The target is a glycoside hydrolase family 16 protein from Bacteroidota; the sequence shown may be one domain of it.

Target sequence: MYTASPTNLTVTQDPDNAANSMLLIKAVKEQVTGPKYRQDVDATPKNFDFTSARIESKPMFTPNGPNGQVRMVARIKLPSGYGMWPAFWSYGDNWPTNGEIDILEARGNEPNKYQTNYLYGTQSDQNLAGNVGTFLTTSTSLTDCWHVYELIWTRKALTFMLDGQVIDTKTGGYVSNLVGKLEKLTLNQAVGGDFFYAPTASQIPLNAGEGIMQVDWVRVYVK

Starting binder, a 65-residue minibinder: FKQILLIFKVDDDNVDDDGKTKILEIKDVEDEDDGRRRRVKLLALYDVDEDGNKTVVQEVVVVER

Predicted complex (target, then binder):
């Protein structure tokens, strides 16, 4: 369950540089009761075993014009722990008809691996892009070290970068169909779910120090 | 390239989108002050009431030259 509580979302000084700040997105293992979906969609009470945070940009982005580009970039230290599913991504309304671009999806128990992806379809809840996700293996830890994750979004390409190096380029398929689709930038930490093949809460211990996604900065540039 | 000021809605599954909300502002820019370049970084959480009034909950500002 996503909350606006300081236990799940807070700003703080960087412990490694007191002259700097960072955003914390924290998962917490706790029993809470809340609506099954949003209050205005399905307010049926449901018990949840975890809380976390999710933020979505108010501005929406798409490449404009023949030379248009959108760059989405963030410096992140990923959370550790089995069941932790941090993400840095964008999506539009009426998913996936306005697309989804995943700059970063990772598993907290796989500290040297993350995924880039995109999704698109012409009908609600139906992805037509297929299995276009790319898993990347890194030489340095994503959970112990800061890294810079970047998307360069153009009319013909999704170019994904890690620490200034191109690590994946997606062209063809439905990439050009994303042009003109307004997408909001999103950061969150999910717990469990389909990325872990729907584990139970007892399978996710969330030990001390786990489930802390650290965000130094986020920037968007448009051309 | 132009850098865009980022304001985020903070999702809260217990709150109707039409009610009280929380926002996060992220400003991380370089500008010019007295002919010198500087970096300004702001991370700020605000509560927003039903009338649109903002109250600072947490804020950290860094200025580097």
């Amino acid at each position: 369950m996503y909350t606006a509580s300081p236990t799940n979302l807070t700003v703080t000084q960087d412990p490694d540089n007191a002259a700097n700040s960072m955003l914390l997105i924290k998962a917490v293992k706790e029993q809470v009761t809340g609506p099954k979906y949003r209050q205005d969609v399905d307010a049926t009470p449901k018990n949840f075993d975890f809380t976390s945070a999710r933020i979505e940009s108010k501005p929406m982005f798409t490449p404009n014009g023949p030379n248009g580009q959108v760059r989405m970039v963030a410096r992140i230290k990923l959370p550790s722990g089995y069941g932790m599913w941090p993400a840095f991504w964008s999506y539009g309304d009426n998913w996936p008809t306005n697309g989804e671009i995943d700059i970063l999806e990772a598993r907290g128990n796989e500290p040297n691996k993350y995924q880039t992806n995109y999704l698109y379809g012409t009908q609600s809840d139906q992805n037509l892009a297929g299995n276009v996700g790319t898993f990347l293996t890194t030489s340095t830890s994503l959970t112990d070290c800061w890294h810079v994750y970047e998307l360069i979004w153009t009319r013909k390409a999704l170019t994904f970068m890690l620490d200034g190096q191109v690590i994946d380029t997606k062209t063809g398929g439905y990439v050009s169909n994303l042009v003109g689709k307004l997408e909001k930038l999103t950061l969150n930490q999910a717990v469990g779910g389909d990325f872990f093949y729907a584990p139970t809460a007892s399978q996710i211990p969330l030990n001390a120090g786990e489930g802390i996604m650290q965000v130094d900065w986020v920037r968007v540039y448009v051309k | 390239f132009k850098q865009i000021l980022l304001i985020f809605k903070v999702d809260d599954d217990n709150v109707d989108d039409d009610g009280k909300t929380k926002i996060l502002e992220i400003k991380d820019v370089e500008d010019e002050d007295d002919g010198r370049r500087r970096r300004v970084k702001l991370l700020a959480l605000y509560d927003v009431d039903e009338d649109g009034n903002k109250t600072v909950v947490q804020e950290v500002v860094v200025v580097e030259r």

Everything said below about structures, contacts and effects is computed by a structure prediction model, not measured, and may not hold for real binding.

The first candidate carried E59->L. E59 sits on the binder's fourth strand and only grazed V11 of the target. The candidate was a poorer predicted binder, so the starting design remained the current lead. L59 made the same marginal contact with V11 as the glutamate had, so the contacts do not explain the loss. One possibility is that a greasy side chain gains little where it has almost nothing to pack against.

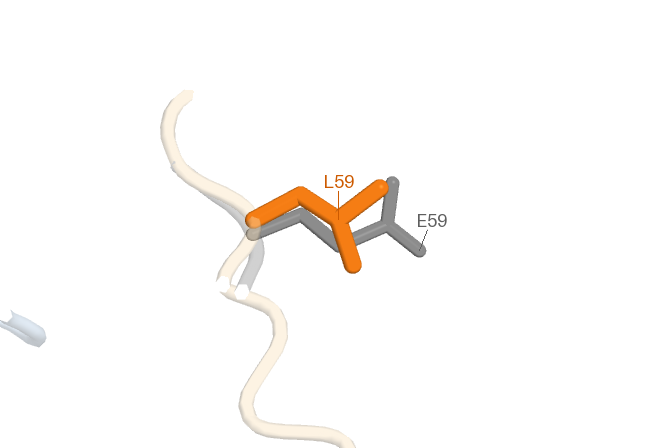
Close-up of E59->L, with the old side chain in gray and the new one in orange; no target residue, which would be blue, is close enough to be drawn. Throughout, dashed lines are the polar contacts of just the one model drawn; the text goes by what most predictions agree on, which may be fewer bonds.

The next candidate changed the neighboring position, Q58->L. In the current lead, Q58 hydrogen-bonded to target T10 and to the backbone of target V11, and lay against both residues. This substitution was predicted to be strongly deleterious, and the lead did not change. L58 kept only marginal contact with T10 and V11, and no hydrogen bonds. Leucine cannot replace a side-chain hydrogen bond, which is probably the main cost, although some contacts made by binder residues F8, I26 and L45 also disappeared.

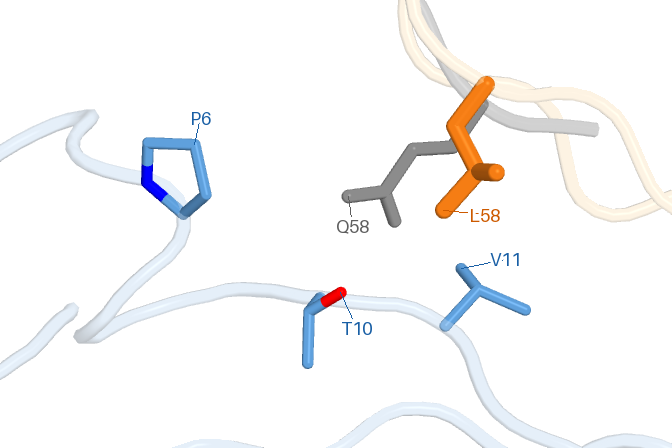
Close-up of Q58->L with target residues P6, T10 and V11.

Q3->V was tried on the binder's first loop, where Q3 rested against the ring of target Y221. The modelled interface deteriorated, and the lead was kept. V3 still touched Y221, and V62, elsewhere on the binder, even gained a contact with target S21, so the contact pattern gives no clear cause. Valine is shorter than glutamine and has no polar group, and either difference could matter here.

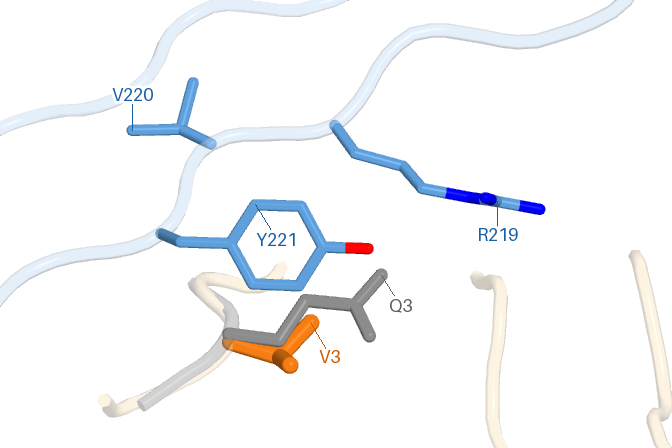
Close-up of Q3->V with target residues R219, V220 and Y221.

One residue along, the substitution was I4->V. I4 packed against target F61 and V222, while its backbone hydrogen-bonded to the backbone of V220. The change was predicted to be neutral and was not carried forward. V4 kept the backbone bond and both hydrophobic contacts and added one with V220, while binder D12 lost its contact with target T3. The two side chains are similar in character, and this greasy patch seems to accept either.

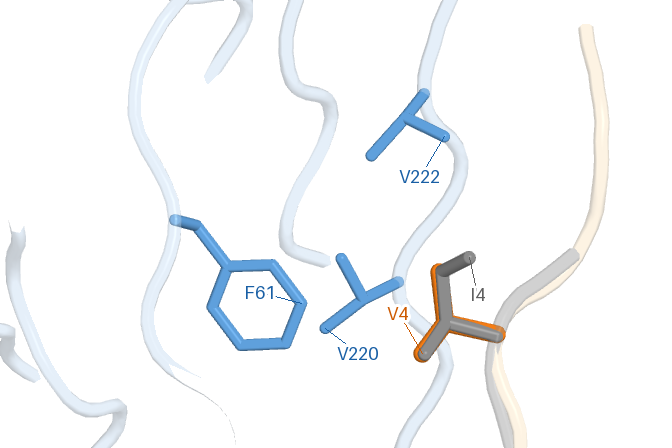
Close-up of I4->V with target residues F61, V220 and V222.

V10->T altered the first strand, where V10 nestled against target A4 and L9. The candidate was predicted to bind much worse, and the lead stood. The model no longer placed residue 10 with any confidence, so there are no dependable new contacts to describe. Threonine is close to valine in size but carries a hydroxyl, and that polarity is probably unwelcome beside alanine and leucine.

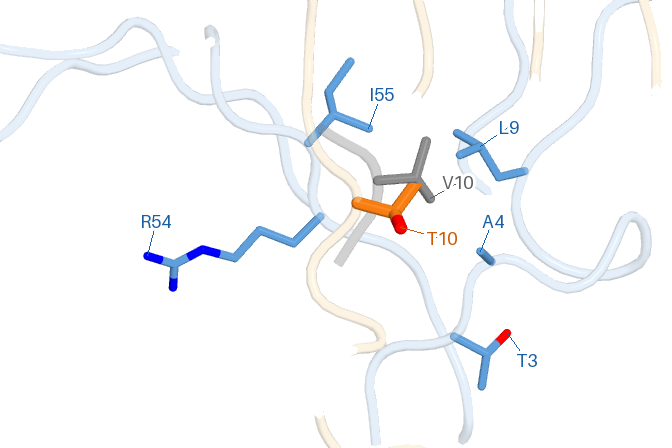
Close-up of V10->T with target residues T3, A4, L9, R54 and I55.

K2->R came next, near the start of the chain. K2 met the target through its backbone, which hydrogen-bonded to the backbone of V222. The prediction showed no meaningful difference, and the lysine stayed in the lead. R2 kept the backbone bond and also laid its side chain against V222. Both residues are long and positively charged, and the shared contact does not depend on the side chain, which fits the flat result.

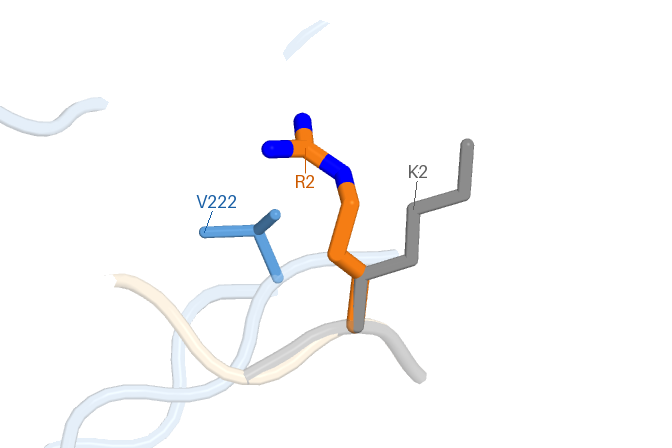
Close-up of K2->R with target residue V222.

Position 3 was then revisited with Q3->R, again replacing the glutamine that rested on target Y221. This time the substitution was predicted to be neutral, and the lead was unchanged. R3 kept Y221 and reached target R219 as well, which placed two positive charges near each other. The added contact may have offset that repulsion. Set beside the poorer prediction for valine, this suggests that a longer polar side chain suits the position.

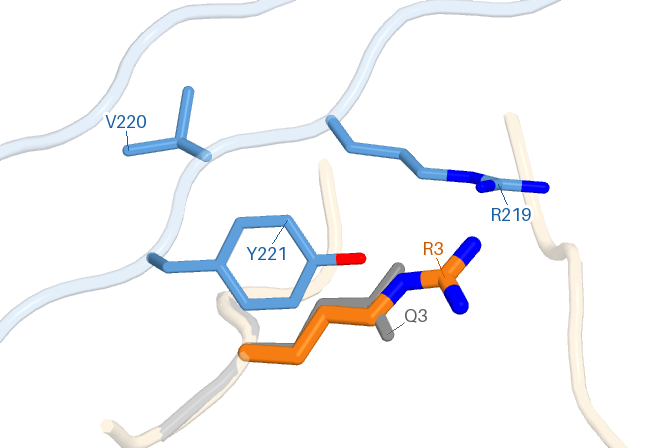
Close-up of Q3->R with target residues R219, V220 and Y221.

F1->M tested the binder's first residue. F1 lay across a broad patch of the target made up of Q69, R71, Y221, V222 and K223. The candidate was predicted to bind about as well as the current lead, which was retained. M1 touched the same five residues. Methionine is also large and hydrophobic, so it can probably cover this patch without an aromatic ring.

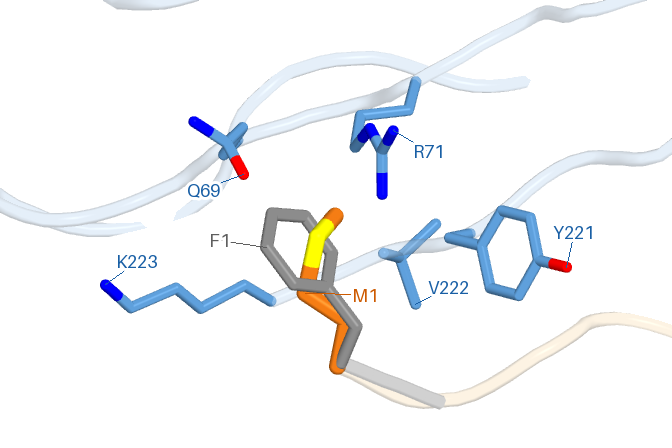
Close-up of F1->M with target residues Q69, R71, Y221, V222 and K223.

L5->M changed another loop residue, one that came only marginally close to target P59. It was predicted to be neutral, and the lead stayed as it was. M5 had the same slight contact with P59. A swap between two hydrophobic residues of similar size, at a spot that hardly meets the target, would be expected to matter little.

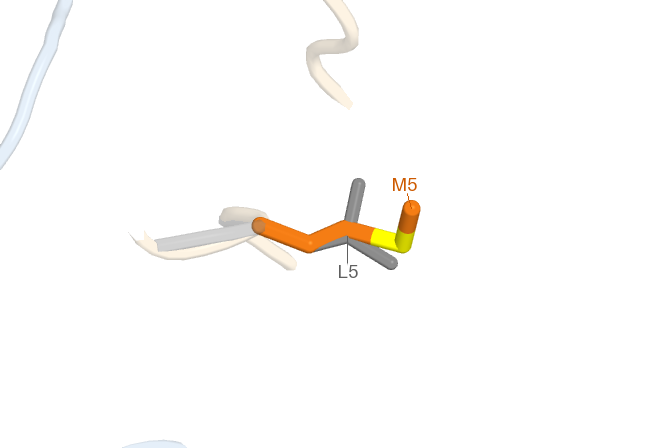
Close-up of L5->M; no target residue is close enough to be drawn.

D28->Y replaced an aspartate on the second strand that formed a salt bridge with target R219. The modelled interface deteriorated, and D28 was kept. Y28 packed against target W217 and R219, and V62 picked up a contact with S21, yet these additions did not make up the difference. The likely reason is the loss of the negative charge that paired with R219.

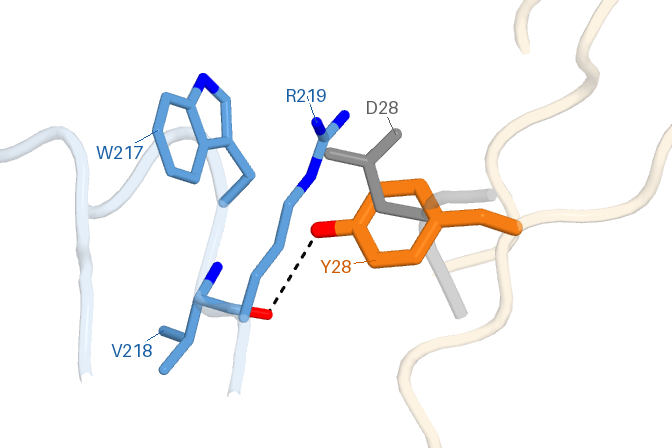
Close-up of D28->Y with target residues W217, V218 and R219.

D11->I was made where the first strand runs into a loop. D11 had a salt bridge with target R54, but it also sat close to the like charge of target E56; its backbone hydrogen-bonded to the backbone of R54. The candidate was a better predicted binder and became the current lead, so I11 was carried forward. I11 retained the backbone bond and still packed against R54 and E56, now without a charge. Relief from the repulsion with E56 may have outweighed the lost salt bridge.

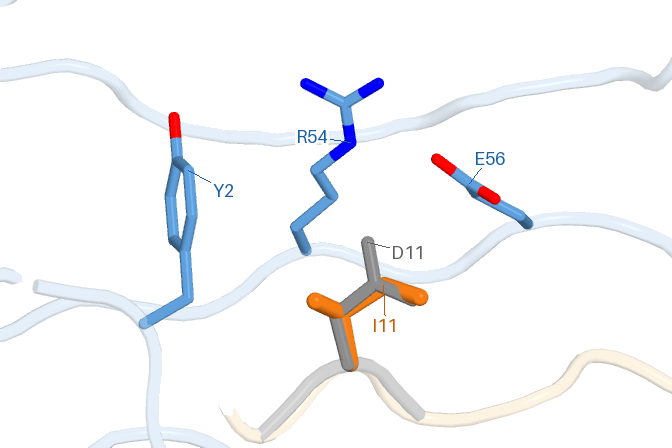
Close-up of D11->I with target residues Y2, R54 and E56.

With I11 in place, position 1 was tested again, as F1->Y. F1 still covered target Q69, R71, Y221, V222 and K223. The result was predicted to be neutral, and phenylalanine was kept. Y1 touched all five residues and gained a hydrogen bond to Q69, with no visible benefit to the prediction. The broad contact shared by phenylalanine, methionine and tyrosine appears to matter more here than the extra hydroxyl.

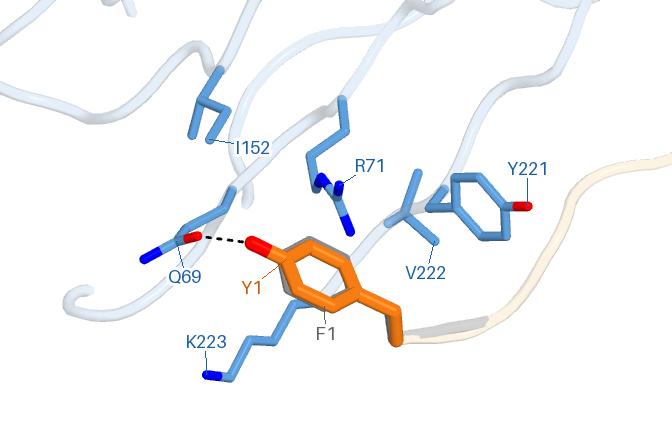
Close-up of F1->Y with target residues Q69, R71, I152, Y221, V222 and K223.

I11->L then varied the newly introduced isoleucine, which packed on target R54 and E56 and held the backbone bond to R54. The two versions were predicted to perform about equally, and I11 remained. L11 reproduced every one of those contacts. The position seems to tolerate either uncharged, hydrophobic side chain, whatever its branching.

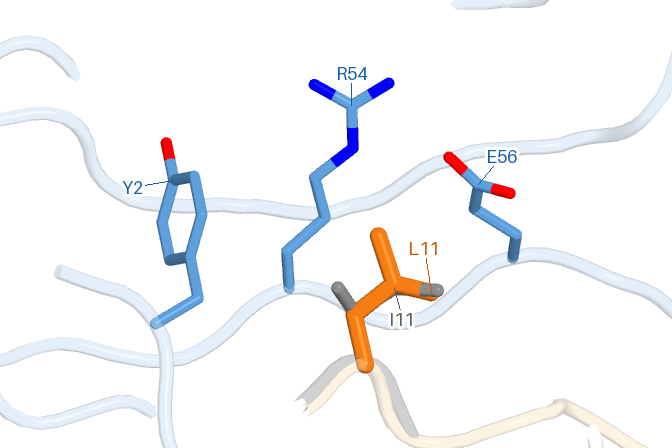
Close-up of I11->L with target residues Y2, R54 and E56.

L45->G removed a whole side chain from the third strand, where L45 packed on target L9, T10 and V11. The substitution was predicted to weaken binding severely, and the lead held. G45 had no lasting contact with the target, and several contacts made by binder residues F8, I26 and K41 were lost too, against one gained by L6 with F61. Glycine has no side chain to fill the space, which probably accounts for much of the damage.

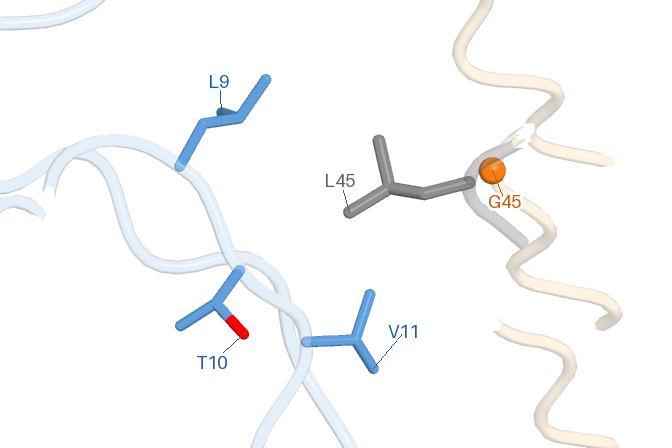
Close-up of L45->G with target residues L9, T10 and V11.

V62->N changed a residue on the fourth strand that, in the current lead, packed on target A19, N20 and S21. The prediction was essentially level, and V62 was kept. N62 hydrogen-bonded to S21 and to the backbone of A19 and S21, but its packing shrank to N20 alone, and binder K41 lost a hydrogen bond to S21. New polar contacts may simply have paid for the lost packing.

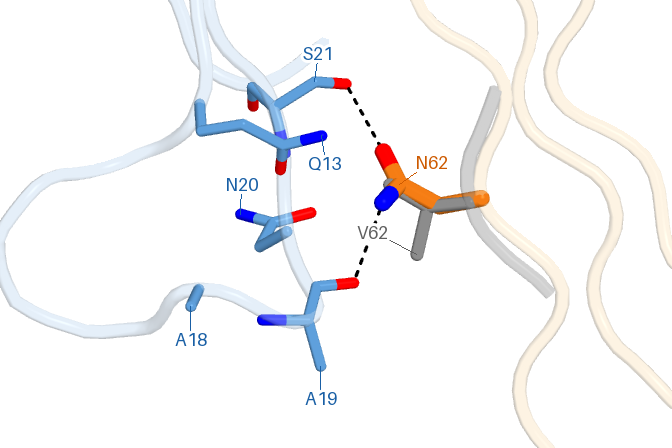
Close-up of V62->N with target residues Q13, A18, A19, N20 and S21.

V62->T was tried at the same place, replacing the same contacts with A19, N20 and S21. The modelled interface improved, and this candidate became the current lead, carrying both I11 and T62. T62 packed on all three residues and added a hydrogen bond to S21. Binder E64 also gained a hydrogen bond to target N17 and a contact with A19, while K41 again lost its bond to S21 and I26 its contact with V218. Threonine probably suits this spot because it offers a hydroxyl without giving up the packing.

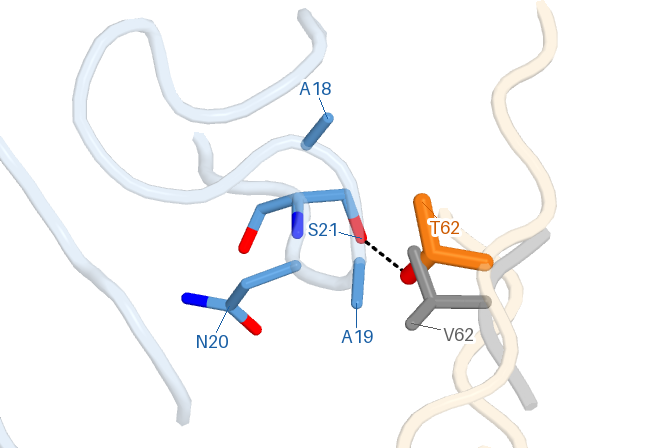
Close-up of V62->T with target residues A18, A19, N20 and S21.

R39->W took the place of an arginine on the third strand that formed a salt bridge with target D216, though it also lay near the like charge of R219. The candidate was predicted to bind worse, so R39 was retained. W39 had no lasting contact with the target, and the E64 contacts with N17 and A19 vanished, while I26 regained V218. Losing the charge pairing with D216 is the likeliest cause.

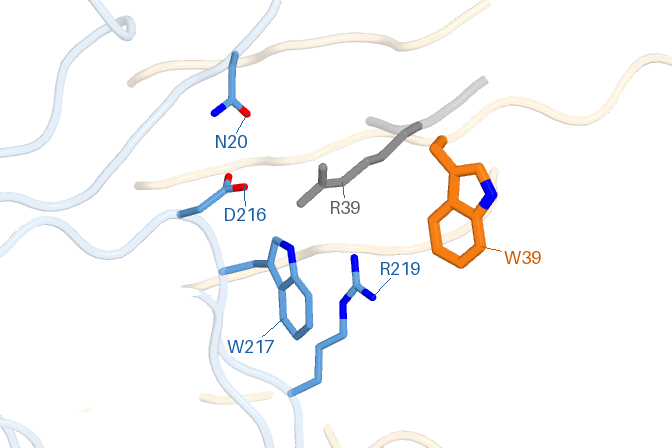
Close-up of R39->W with target residues N20, D216, W217 and R219.

The best design overall is therefore the starting binder with D11->I and V62->T, and it is predicted to bind better than the starting design.

Final sequence: FKQILLIFKVIDDNVDDDGKTKILEIKDVEDEDDGRRRRVKLLALYDVDEDGNKTVVQEVVTVER

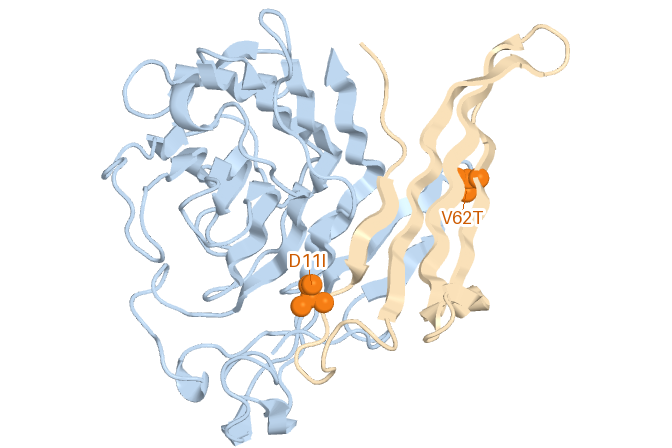
The whole final complex, with the target in pale blue, the binder in pale orange, and the side chains that differ from the start shown as orange spheres.

The predictions favor a binder that matches this target patch by patch. Facing target A4, L9, T10 and V11, they favor hydrophobic side chains at positions 10 and 45: threonine at 10 and glycine at 45 were both strongly disfavored. Position 58, beside them, is different. It calls for a side chain that can hydrogen-bond to T10 and the V11 backbone, as glutamine does and leucine cannot.

Around target A19, N20 and S21, position 62 favors threonine, which combines packing with a hydrogen bond; valine has only the first, and asparagine gave up much of it. Near R54 and E56, position 11 favors isoleucine or leucine over aspartate, so a salt bridge is not automatically worth keeping when a like charge sits beside it. Elsewhere charge does appear to help: D28 opposite R219 and R39 opposite D216 were each preferred to the one aromatic residue tried in their place.

At the edge formed by F61 and Y221 to K223, the target looks more forgiving. Position 1 accepts phenylalanine, methionine or tyrosine, position 4 isoleucine or valine, and position 2 lysine or arginine. Position 3 accepts glutamine or arginine but not valine. Leucine and methionine are equivalent at position 5, which hardly meets the target, yet slight contact is no guarantee of freedom, since leucine at position 59 was disfavored for reasons the contacts do not show. Other residues with many modelled contacts, such as F8, K41 and L43, were never varied, so their importance is still an assumption.